The chemical problem at this site is a greasy patch, made of phenylalanine, leucine, valine and alanine on the target's helices, interspersed with polar side chains, many of them asparagines. A binder has to cover the nonpolar surface without stranding the polar groups around it. The target is a Hahella protein annotated as a thiol-disulfide isomerase/thioredoxin, and the binder is a 124-residue nanobody. All structures and binding outcomes here are predictions from a modeled interface, not measurements.

Target sequence: MRTFKLYGTLGCHLCDLAEEVINDVLEANPDALNFITLAKVDISDSDDLMTAYAERIPVLACAETQAELAWPFDHQAFVNFLNQNLR

Starting nanobody: QVQLVESGGGLVQAGDSLTLSCAASGRSLSALGFGWFRQHPGKEREFVASITSKDRSTYYADSVKGRFTISRDDVKNMVYLQMNSLKPEDTAVYYCAAGFEIDELTEEEQYAYWGQGTQVTVSS

Modelled complex:
């Protein structure tokens, strides 16, 4: 089970677009949630997260591999990122 | 979490047929698309064939179209590559791969899990 986190904040239009891409994929492939967990993380909750991400959101990260996928990304890029971080 | 084991490789003559098998183990295997890749000596791994999970659509590299057929059996968790009219150019290590599809599953980066490969040698 791999842990994916979408770093962003409220009122972030690009974060909303990234979430739409992710939701489209997971709705088309609901069994993917048997292999991954996905959480949204509001970076405004942490000084450390603001330092790391404030200039770069939205960013999708895999906790176990430390890989990151920065916006912009489309549906294919997201699926590729999932598959590359499942191994 | 997912393991793939290829079998059925060997030495055959040009014009022969051969069936490769891929035994998949793990959870939620019916959710994954599958593909076959091959690697010629000294070359990069190349796409051969894929089959999706949702509608079982199949895709083939031009070099094998009409000669090779990919299929899957979700009850037995097996993926097959039927190879007909084999040519010396088909000599390679063949790899089974699995991953989530969004489209045709024709690129190596679309795959999460890989087998160790099985050697196919076609003599003239």
């Amino acid at each position: 089970m791999r842990t994916f986190k979408l770093y962003g904040t409220l009122g972030c239009h690009l974060c909303d677009l990234a979430e739409e891409v992710i939701n489209d994929v997971l709705e088309a492939n609901p069994d993917a949630l048997n292999f991954i967990t996905l959480a949204k993380v509001d970076i405004s909750d942490s000084d450390d997260l603001m330092t790391a991400y404030a200039e770069r959101i939205p960013v999708l990260a895999c906790a176990e591999t430390q890989a990151e996928l920065a916006w912009p990304f489309d549906h294919q890029a997201f699926v590729n990122f999932l598959n590359q971080n499942l191994r | 979490q997912v393991q793939l084991v290829e079998s059925g490789g060997g030495l055959v003559q040009a014009g022969d047929s051969l069936t490769l098998s891929c035994a998949a183990s793990g959870r939620s295997l019916s959710a994954l698309g599958f593909g076959w890749f091959r690697q010629h000596p000294g070359k990069e791994r190349e796409f051969v064939a894929s089959i999706t999970s949702k509608d079982r659509s199949t895709y083939y590299a031009d070099s094998v179209k009409g000669r090779f057929t990919i299929s899957r059996d979700d009850v037995k968790n097996m993926v097959y590559l039927q190879m007909n009219s084999l040519k010396p150019e088909d000599t390679a290590v063949y790899y089974c791969a699995a991953g989530f599809e969004i489209d045709e599953l024709t690129e190596e980066e679309q795959y999460a899990y890989w087998g160790q490969g099985t050697q196919v040698t076609v003599s003239s």

Numbering runs sequentially along each chain, not by an antibody scheme. Every mutation is in the nanobody, and each mutant is made from and compared with the parent, the best design so far.

## Arginine 27 to tryptophan

Arg27, in CDR1, hydrogen bonds to the backbone of target Asn34. What tryptophan produces here is weaker predicted binding. The ring only grazes target Asn34 and Phe35, which apparently does not repay the lost hydrogen bond.

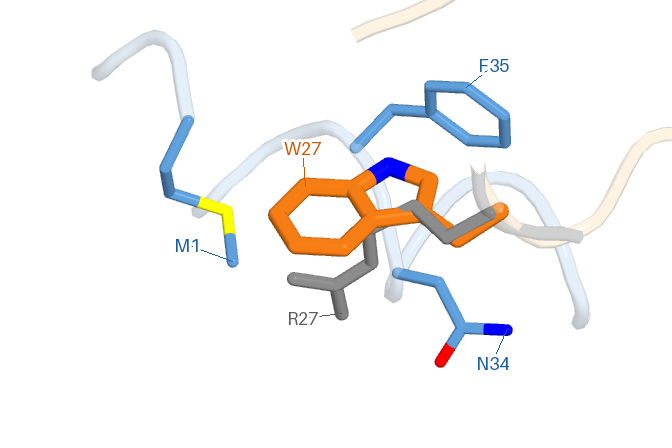
Arginine 27 to tryptophan near target Asn34 and Phe35, with the old side chain gray, the new one orange and target residues blue. These views use one predicted model apiece and draw its polar contacts as dashes; the text goes by what most predictions agree on, which may be fewer bonds.

## Glutamate 101 to aspartate

Glu101, in CDR3, only brushes target Asn29. The calculation places the aspartate mutant about level with the parent, which stays. The shorter acid keeps both the charge and the marginal contact, so little changes.

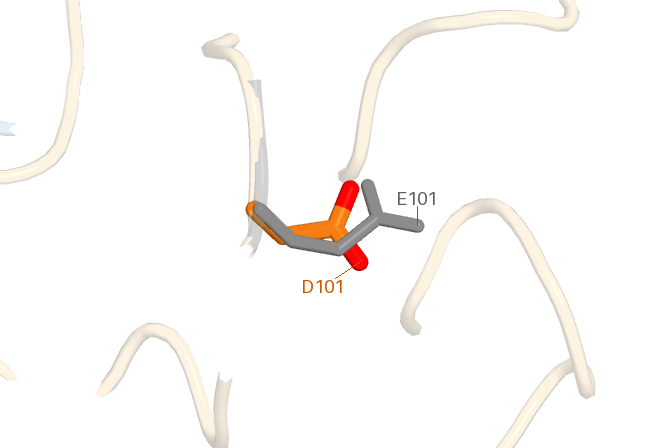
Glutamate 101 to aspartate, with no target residue close enough to draw.

## Glycine 99 to leucine

Gly99, in CDR3, makes slight contact with target Asn83. Leucine probably leaves the nanobody binding far less tightly, and the model finds no reliable placement for it. The loop may need glycine's backbone freedom or lack room for a side chain.

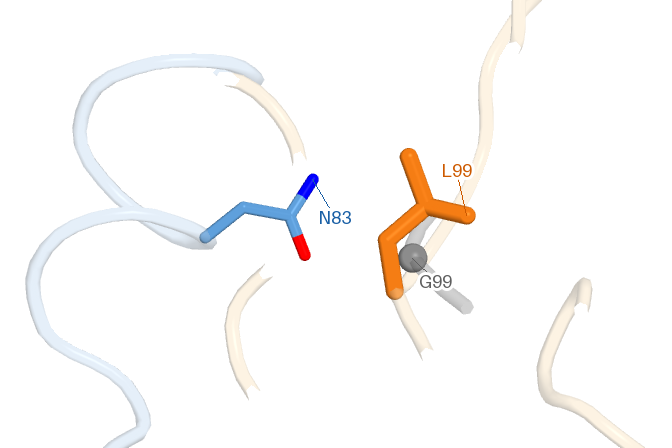
Glycine 99 to leucine beside target Asn83.

## Phenylalanine 100 to leucine, glutamate 101 to aspartate

Phe100 lies against target Ala32, Phe35 and Leu86, with its backbone hydrogen bonded to Asn83, while Glu101 skims target Asn29. What this pair does to predicted binding is improve it, and it becomes the parent.

Leu100 keeps the old contacts and also reaches target Leu82. New backbone hydrogen bonds join Asp101 to target Asn29 and Tyr111 to target Arg87, while Ile102 trades target Gln76 for Val25. Since aspartate alone is neutral, leucine seems to make the difference, perhaps because its branched tip fits between the helices better than a flat ring.

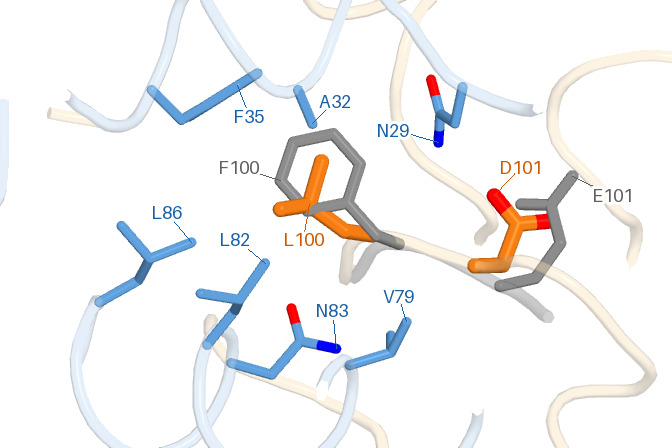
Phenylalanine 100 to leucine and glutamate 101 to aspartate, with target Asn29, Ala32, Phe35, Leu82, Asn83 and Leu86.

## Leucine 100 to glutamine

Leu100 nestles among target Ala32, Phe35, Leu82 and Leu86. Glutamine is predicted to reduce affinity sharply, and no convincing complex emerges. Its size is similar, but burying an amide among nonpolar groups is likely costly.

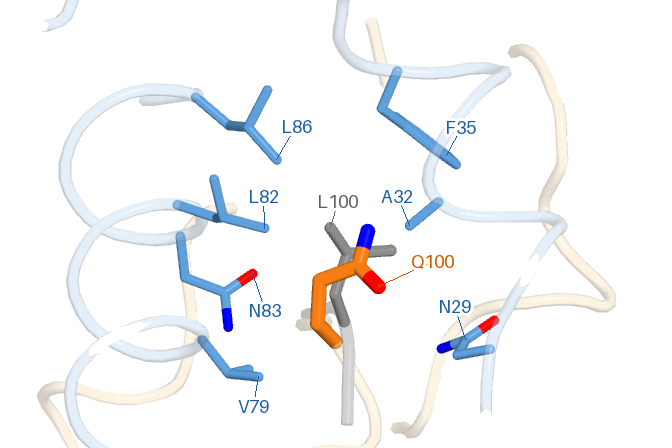
Leucine 100 to glutamine, overlaid on the parent's pose near target Ala32, Phe35, Leu82 and Leu86.

## Serine 28 to alanine

Ser28, in CDR1, hydrogen bonds to target Asn34 and rests against Asn34 and Phe35. Alanine is expected to make the nanobody neither tighter nor looser, so the parent stands. The packing survives without the hydroxyl, suggesting that its hydrogen bond is worth little.

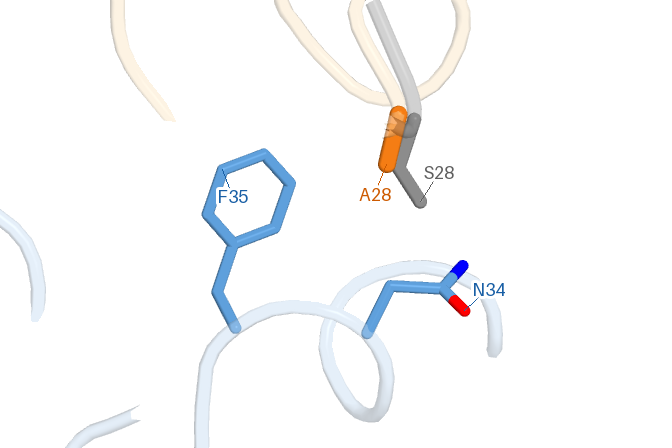
Serine 28 to alanine beside target Asn34 and Phe35.

## Leucine 105 to isoleucine

Leu105, in CDR3, has no lasting contact with the target. Isoleucine yields tighter predicted binding and is carried forward. It makes no lasting contact either, so the contacts do not explain the gain, though beta branching might influence the loop's shape.

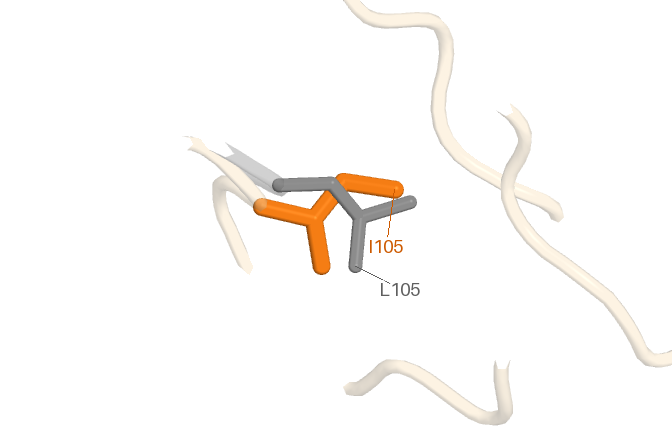
Leucine 105 to isoleucine, with no target residue near enough to show.

## Tyrosine 111 to arginine

Tyr111, in CDR3, hydrogen bonds through its backbone to target Arg87. The arginine mutant ranks far below the parent in the model. The nanobody shifts position, Arg111 finds no steady partner, and Gln110 loses its backbone bond to target Asn83. The ring may support the loop, or the new charge may be unwelcome near target Arg87.

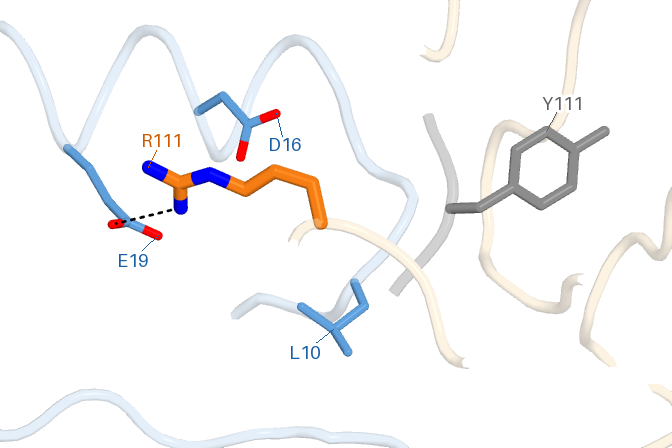
Tyrosine 111 to arginine, with the parent laid onto the new pose near target Leu10, Asp16 and Glu19.

## Leucine 100 to phenylalanine, isoleucine 102 to valine

Leu100 fills the greasy patch, and Ile102 touches target Val25, His75 and Val79. Together these mutations probably loosen binding, by the model's estimate. Phe100 misses target Leu82, Val102 exchanges target His75 for Gln76, and Asp101 loses its bond to target Asn29. This fits a preference for leucine at 100, but valine's share is unresolved.

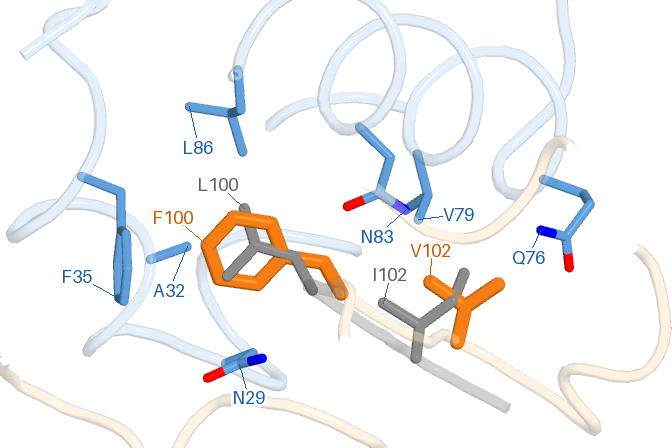
Leucine 100 to phenylalanine and isoleucine 102 to valine, with target Ala32, Phe35, Gln76, Val79 and Leu86.

## Glutamate 109 to threonine, tyrosine 113 to asparagine

Both CDR3 residues touch the target lightly, Glu109 at Asn80, Asn83 and Gln84, and Tyr113 at Phe35 and Leu86. The predicted effect on binding is a large reduction. Thr109 stays peripheral and Asn113 loses steady contact. Such light contacts hardly explain the drop, and either mutation could be disturbing the loop.

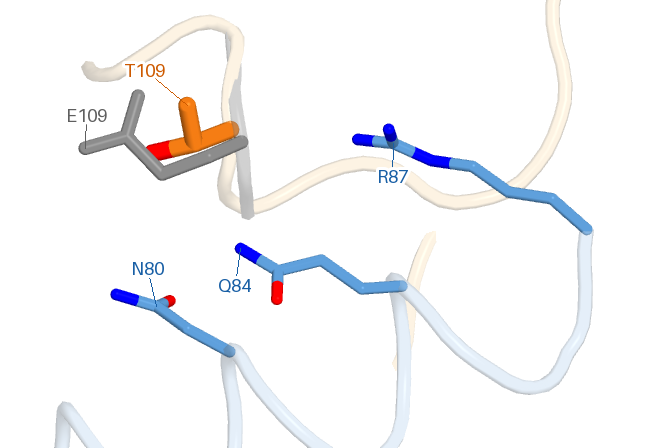
Glutamate 109 to threonine near target Asn80, Gln84 and Arg87.

## Glutamine 110 to tyrosine

Gln110, in CDR3, makes a backbone hydrogen bond to target Asn83. Tyrosine is predicted to cut affinity severely, leaving no trustworthy binding mode. It has the same backbone atoms, so the trouble may be a ring too bulky to let them approach the helix.

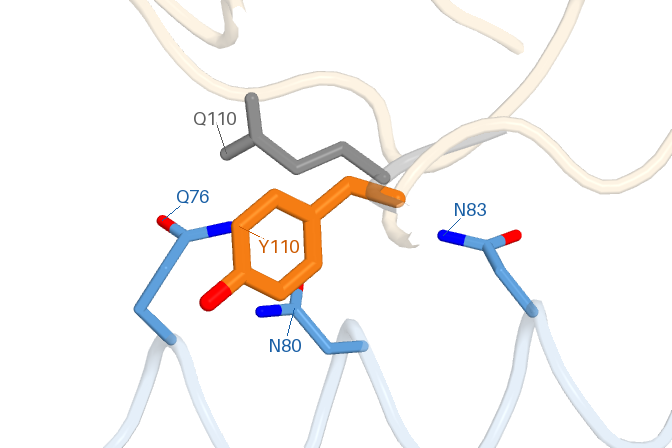
Glutamine 110 to tyrosine, superimposed on the parent's pose near target Gln76, Asn80 and Asn83.

## Glutamate 108 to glutamine, alanine 112 to valine

In CDR3, Glu108 grazes target Arg87, while Ala112 sits against target Asn83 and Leu86 and bonds to Arg87 through its backbone. This mutant is modeled as a looser binder than the parent.

Gln108 loses steady contact, and Val112 touches target Arg87 without the hydrogen bond. In CDR1, Ser30 gains a bond to target Asp31 and Ala31 reaches target Phe35. Crowding at 112 or the lost charge at 108 could outweigh those gains.

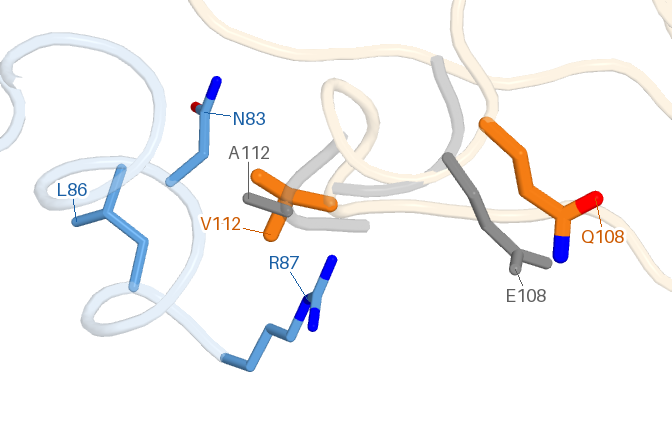
Alanine 112 to valine and glutamate 108 to glutamine, with target Asn83, Leu86 and Arg87.

## Serine 28 to threonine, leucine 100 to phenylalanine

Ser28 bonds to target Asn34, and Leu100 reaches target Leu82. The result is weaker computed binding. Thr28 touches target Asp31 and Phe35 but leaves Asn34. Phe100 again misses target Leu82, and the bond from Asp101 to target Asn29 again disappears. That repetition points toward phenylalanine without clearing threonine.

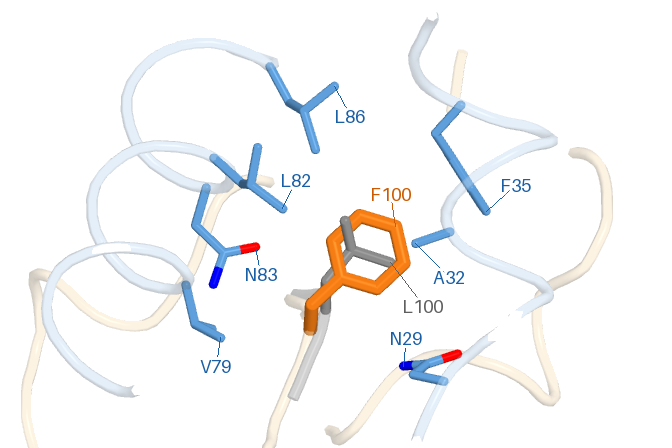
Leucine 100 to phenylalanine among target Asn29, Ala32, Phe35, Leu82 and Leu86.

## Alanine 112 to glutamine

Ala112 tucks its methyl against target Asn83 and Leu86. The prediction puts glutamine below the parent. Gln112 hydrogen bonds to the backbone of target Leu86, but gives up the packing there and the backbone bond to target Arg87. As with valine, a larger residue seems to disturb a close approach.

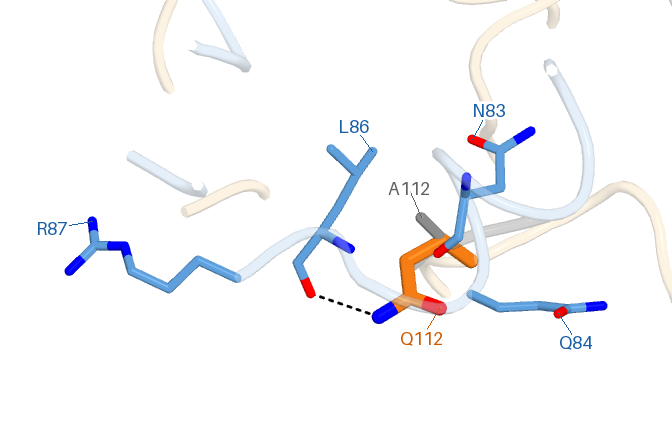
Alanine 112 to glutamine beside target Asn83, Leu86 and Arg87.

## Serine 28 to tyrosine, glutamate 109 to glycine

Ser28 contacts target Asn34 and Phe35, and Glu109 skims target Asn80, Asn83 and Gln84. The pair probably binds less tightly, according to the model. Tyr28 reaches the same partners without the hydrogen bond, and Gly109 stays marginal. Since alanine tolerates losing that bond, bulk at 28 or a floppier CDR3 is the likelier cause.

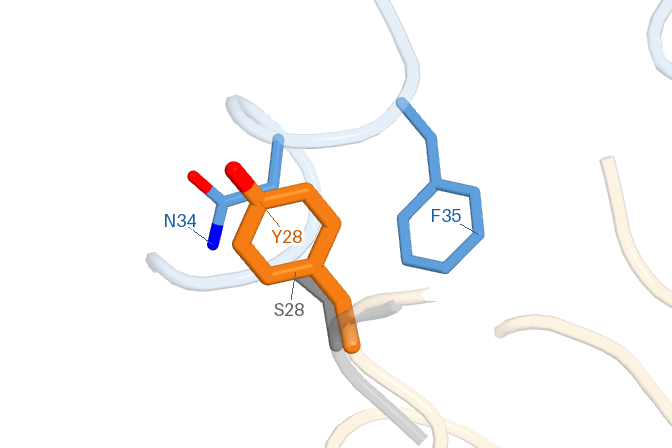
Serine 28 to tyrosine against target Asn34 and Phe35.

## Glycine 99 to aspartate, leucine 100 to tryptophan

Gly99 lies near target Asn83, next to Leu100 in the nonpolar patch. These mutations lower predicted binding greatly, and the model cannot settle on a complex. Either could be responsible: aspartate adds a side chain where leucine is not tolerated, and tryptophan may overfill the patch.

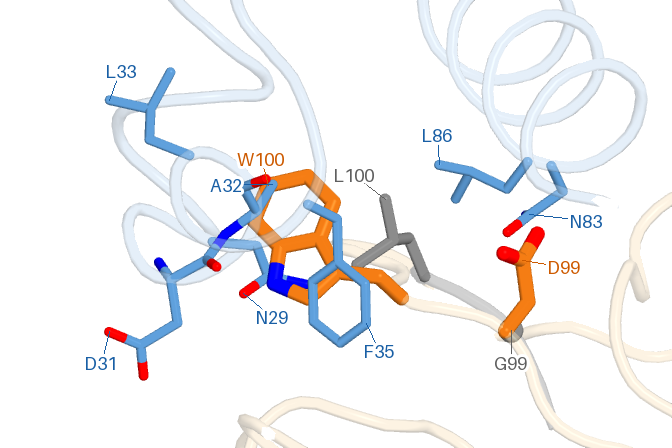
Leucine 100 to tryptophan and glycine 99 to aspartate, overlaid on the parent's pose near target Ala32, Phe35, Asn83 and Leu86.

## Leucine 100 to serine

Leu100 contacts target Ala32, Phe35, Leu82 and Leu86. Serine is expected to reduce affinity drastically, and its placement is unreliable. Small and polar, it would leave the patch unfilled, and together with glutamine it suggests that this position must be hydrophobic.

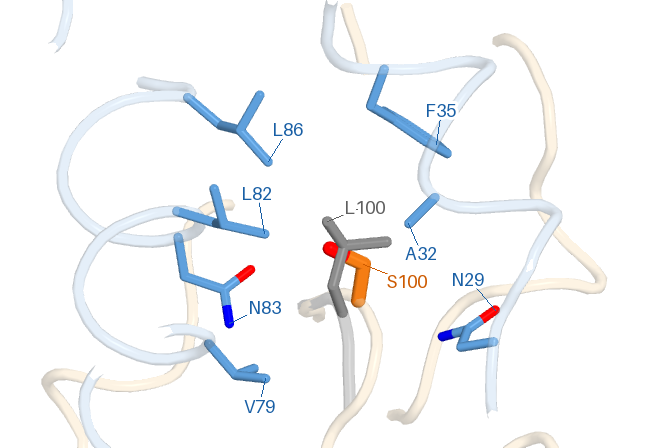
Leucine 100 to serine, laid onto the parent's pose near target Ala32, Phe35, Leu82 and Leu86.

## Serine 28 to glycine

Ser28 sits against target Phe35 and hydrogen bonds to Asn34. Glycine makes the nanobody a tighter predicted binder and is kept. Gly28 hardly touches either residue, but Ser30 now bonds to target Asp31 and Ala31 meets target Phe35.

Glycine may let CDR1 settle closer, consistent with alanine being neutral and the threonine and tyrosine double mutants faring worse. The new contacts guarantee nothing alone, since the Gln108/Val112 mutant has them too.

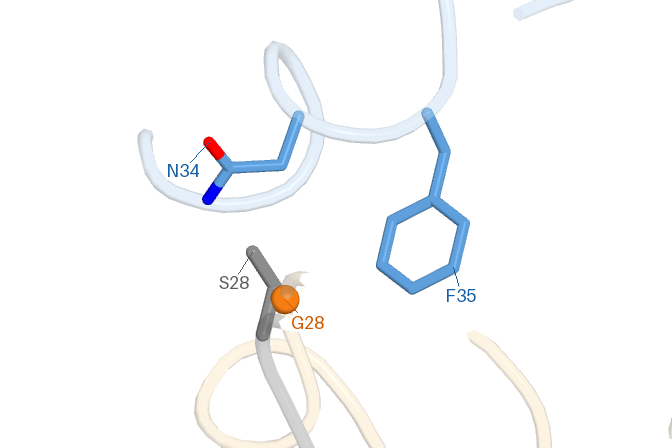
Serine 28 to glycine beside target Asn34 and Phe35.

## What this target wants

The best design carries Gly28, Leu100, Asp101 and Ile105. It is predicted to bind far better than the starting nanobody, with a confidently modeled interface.

Final sequence: QVQLVESGGGLVQAGDSLTLSCAASGRGLSALGFGWFRQHPGKEREFVASITSKDRSTYYADSVKGRFTISRDDVKNMVYLQMNSLKPEDTAVYYCAAGLDIDEITEEEQYAYWGQGTQVTVSS

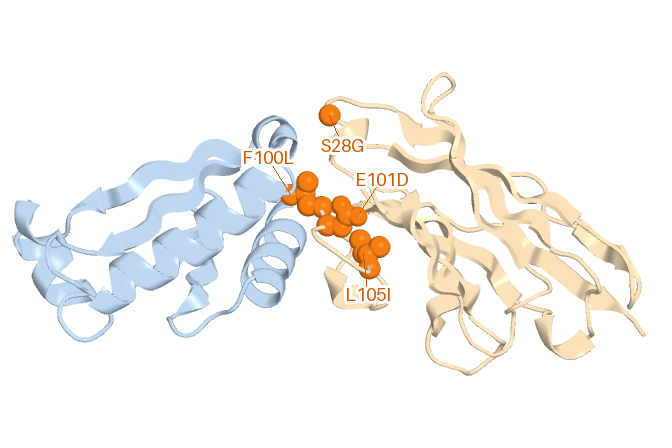
The final complex, with the target pale blue, the nanobody pale orange and side chains that differ from the start as orange spheres.

The predictions favor a medium, branched hydrophobe at nanobody position 100, reaching target Ala32, Phe35, Leu82 and Leu86. Around it, Ile102 covers target Val25, His75 and Val79, while Val2, Ala31, Leu32 and Tyr113 surround target Phe35.

Much of the polar rim is met by the nanobody's backbone: residues 100 and 110 bond to target Asn83, 31 and 101 to target Asn29, and 111 to target Arg87. Ser30 and Lys54 engage target Asp31, and Glu109 bonds to target Asn80.

The modeled results also favor glycine at 28 and 99, alanine at 112, isoleucine at 105, and retaining Arg27, Gln110 and Tyr111. They argue against polar or aromatic residues at 100, added bulk where the loops approach the target, and assuming that a side chain is free to change because only its backbone bonds to the target.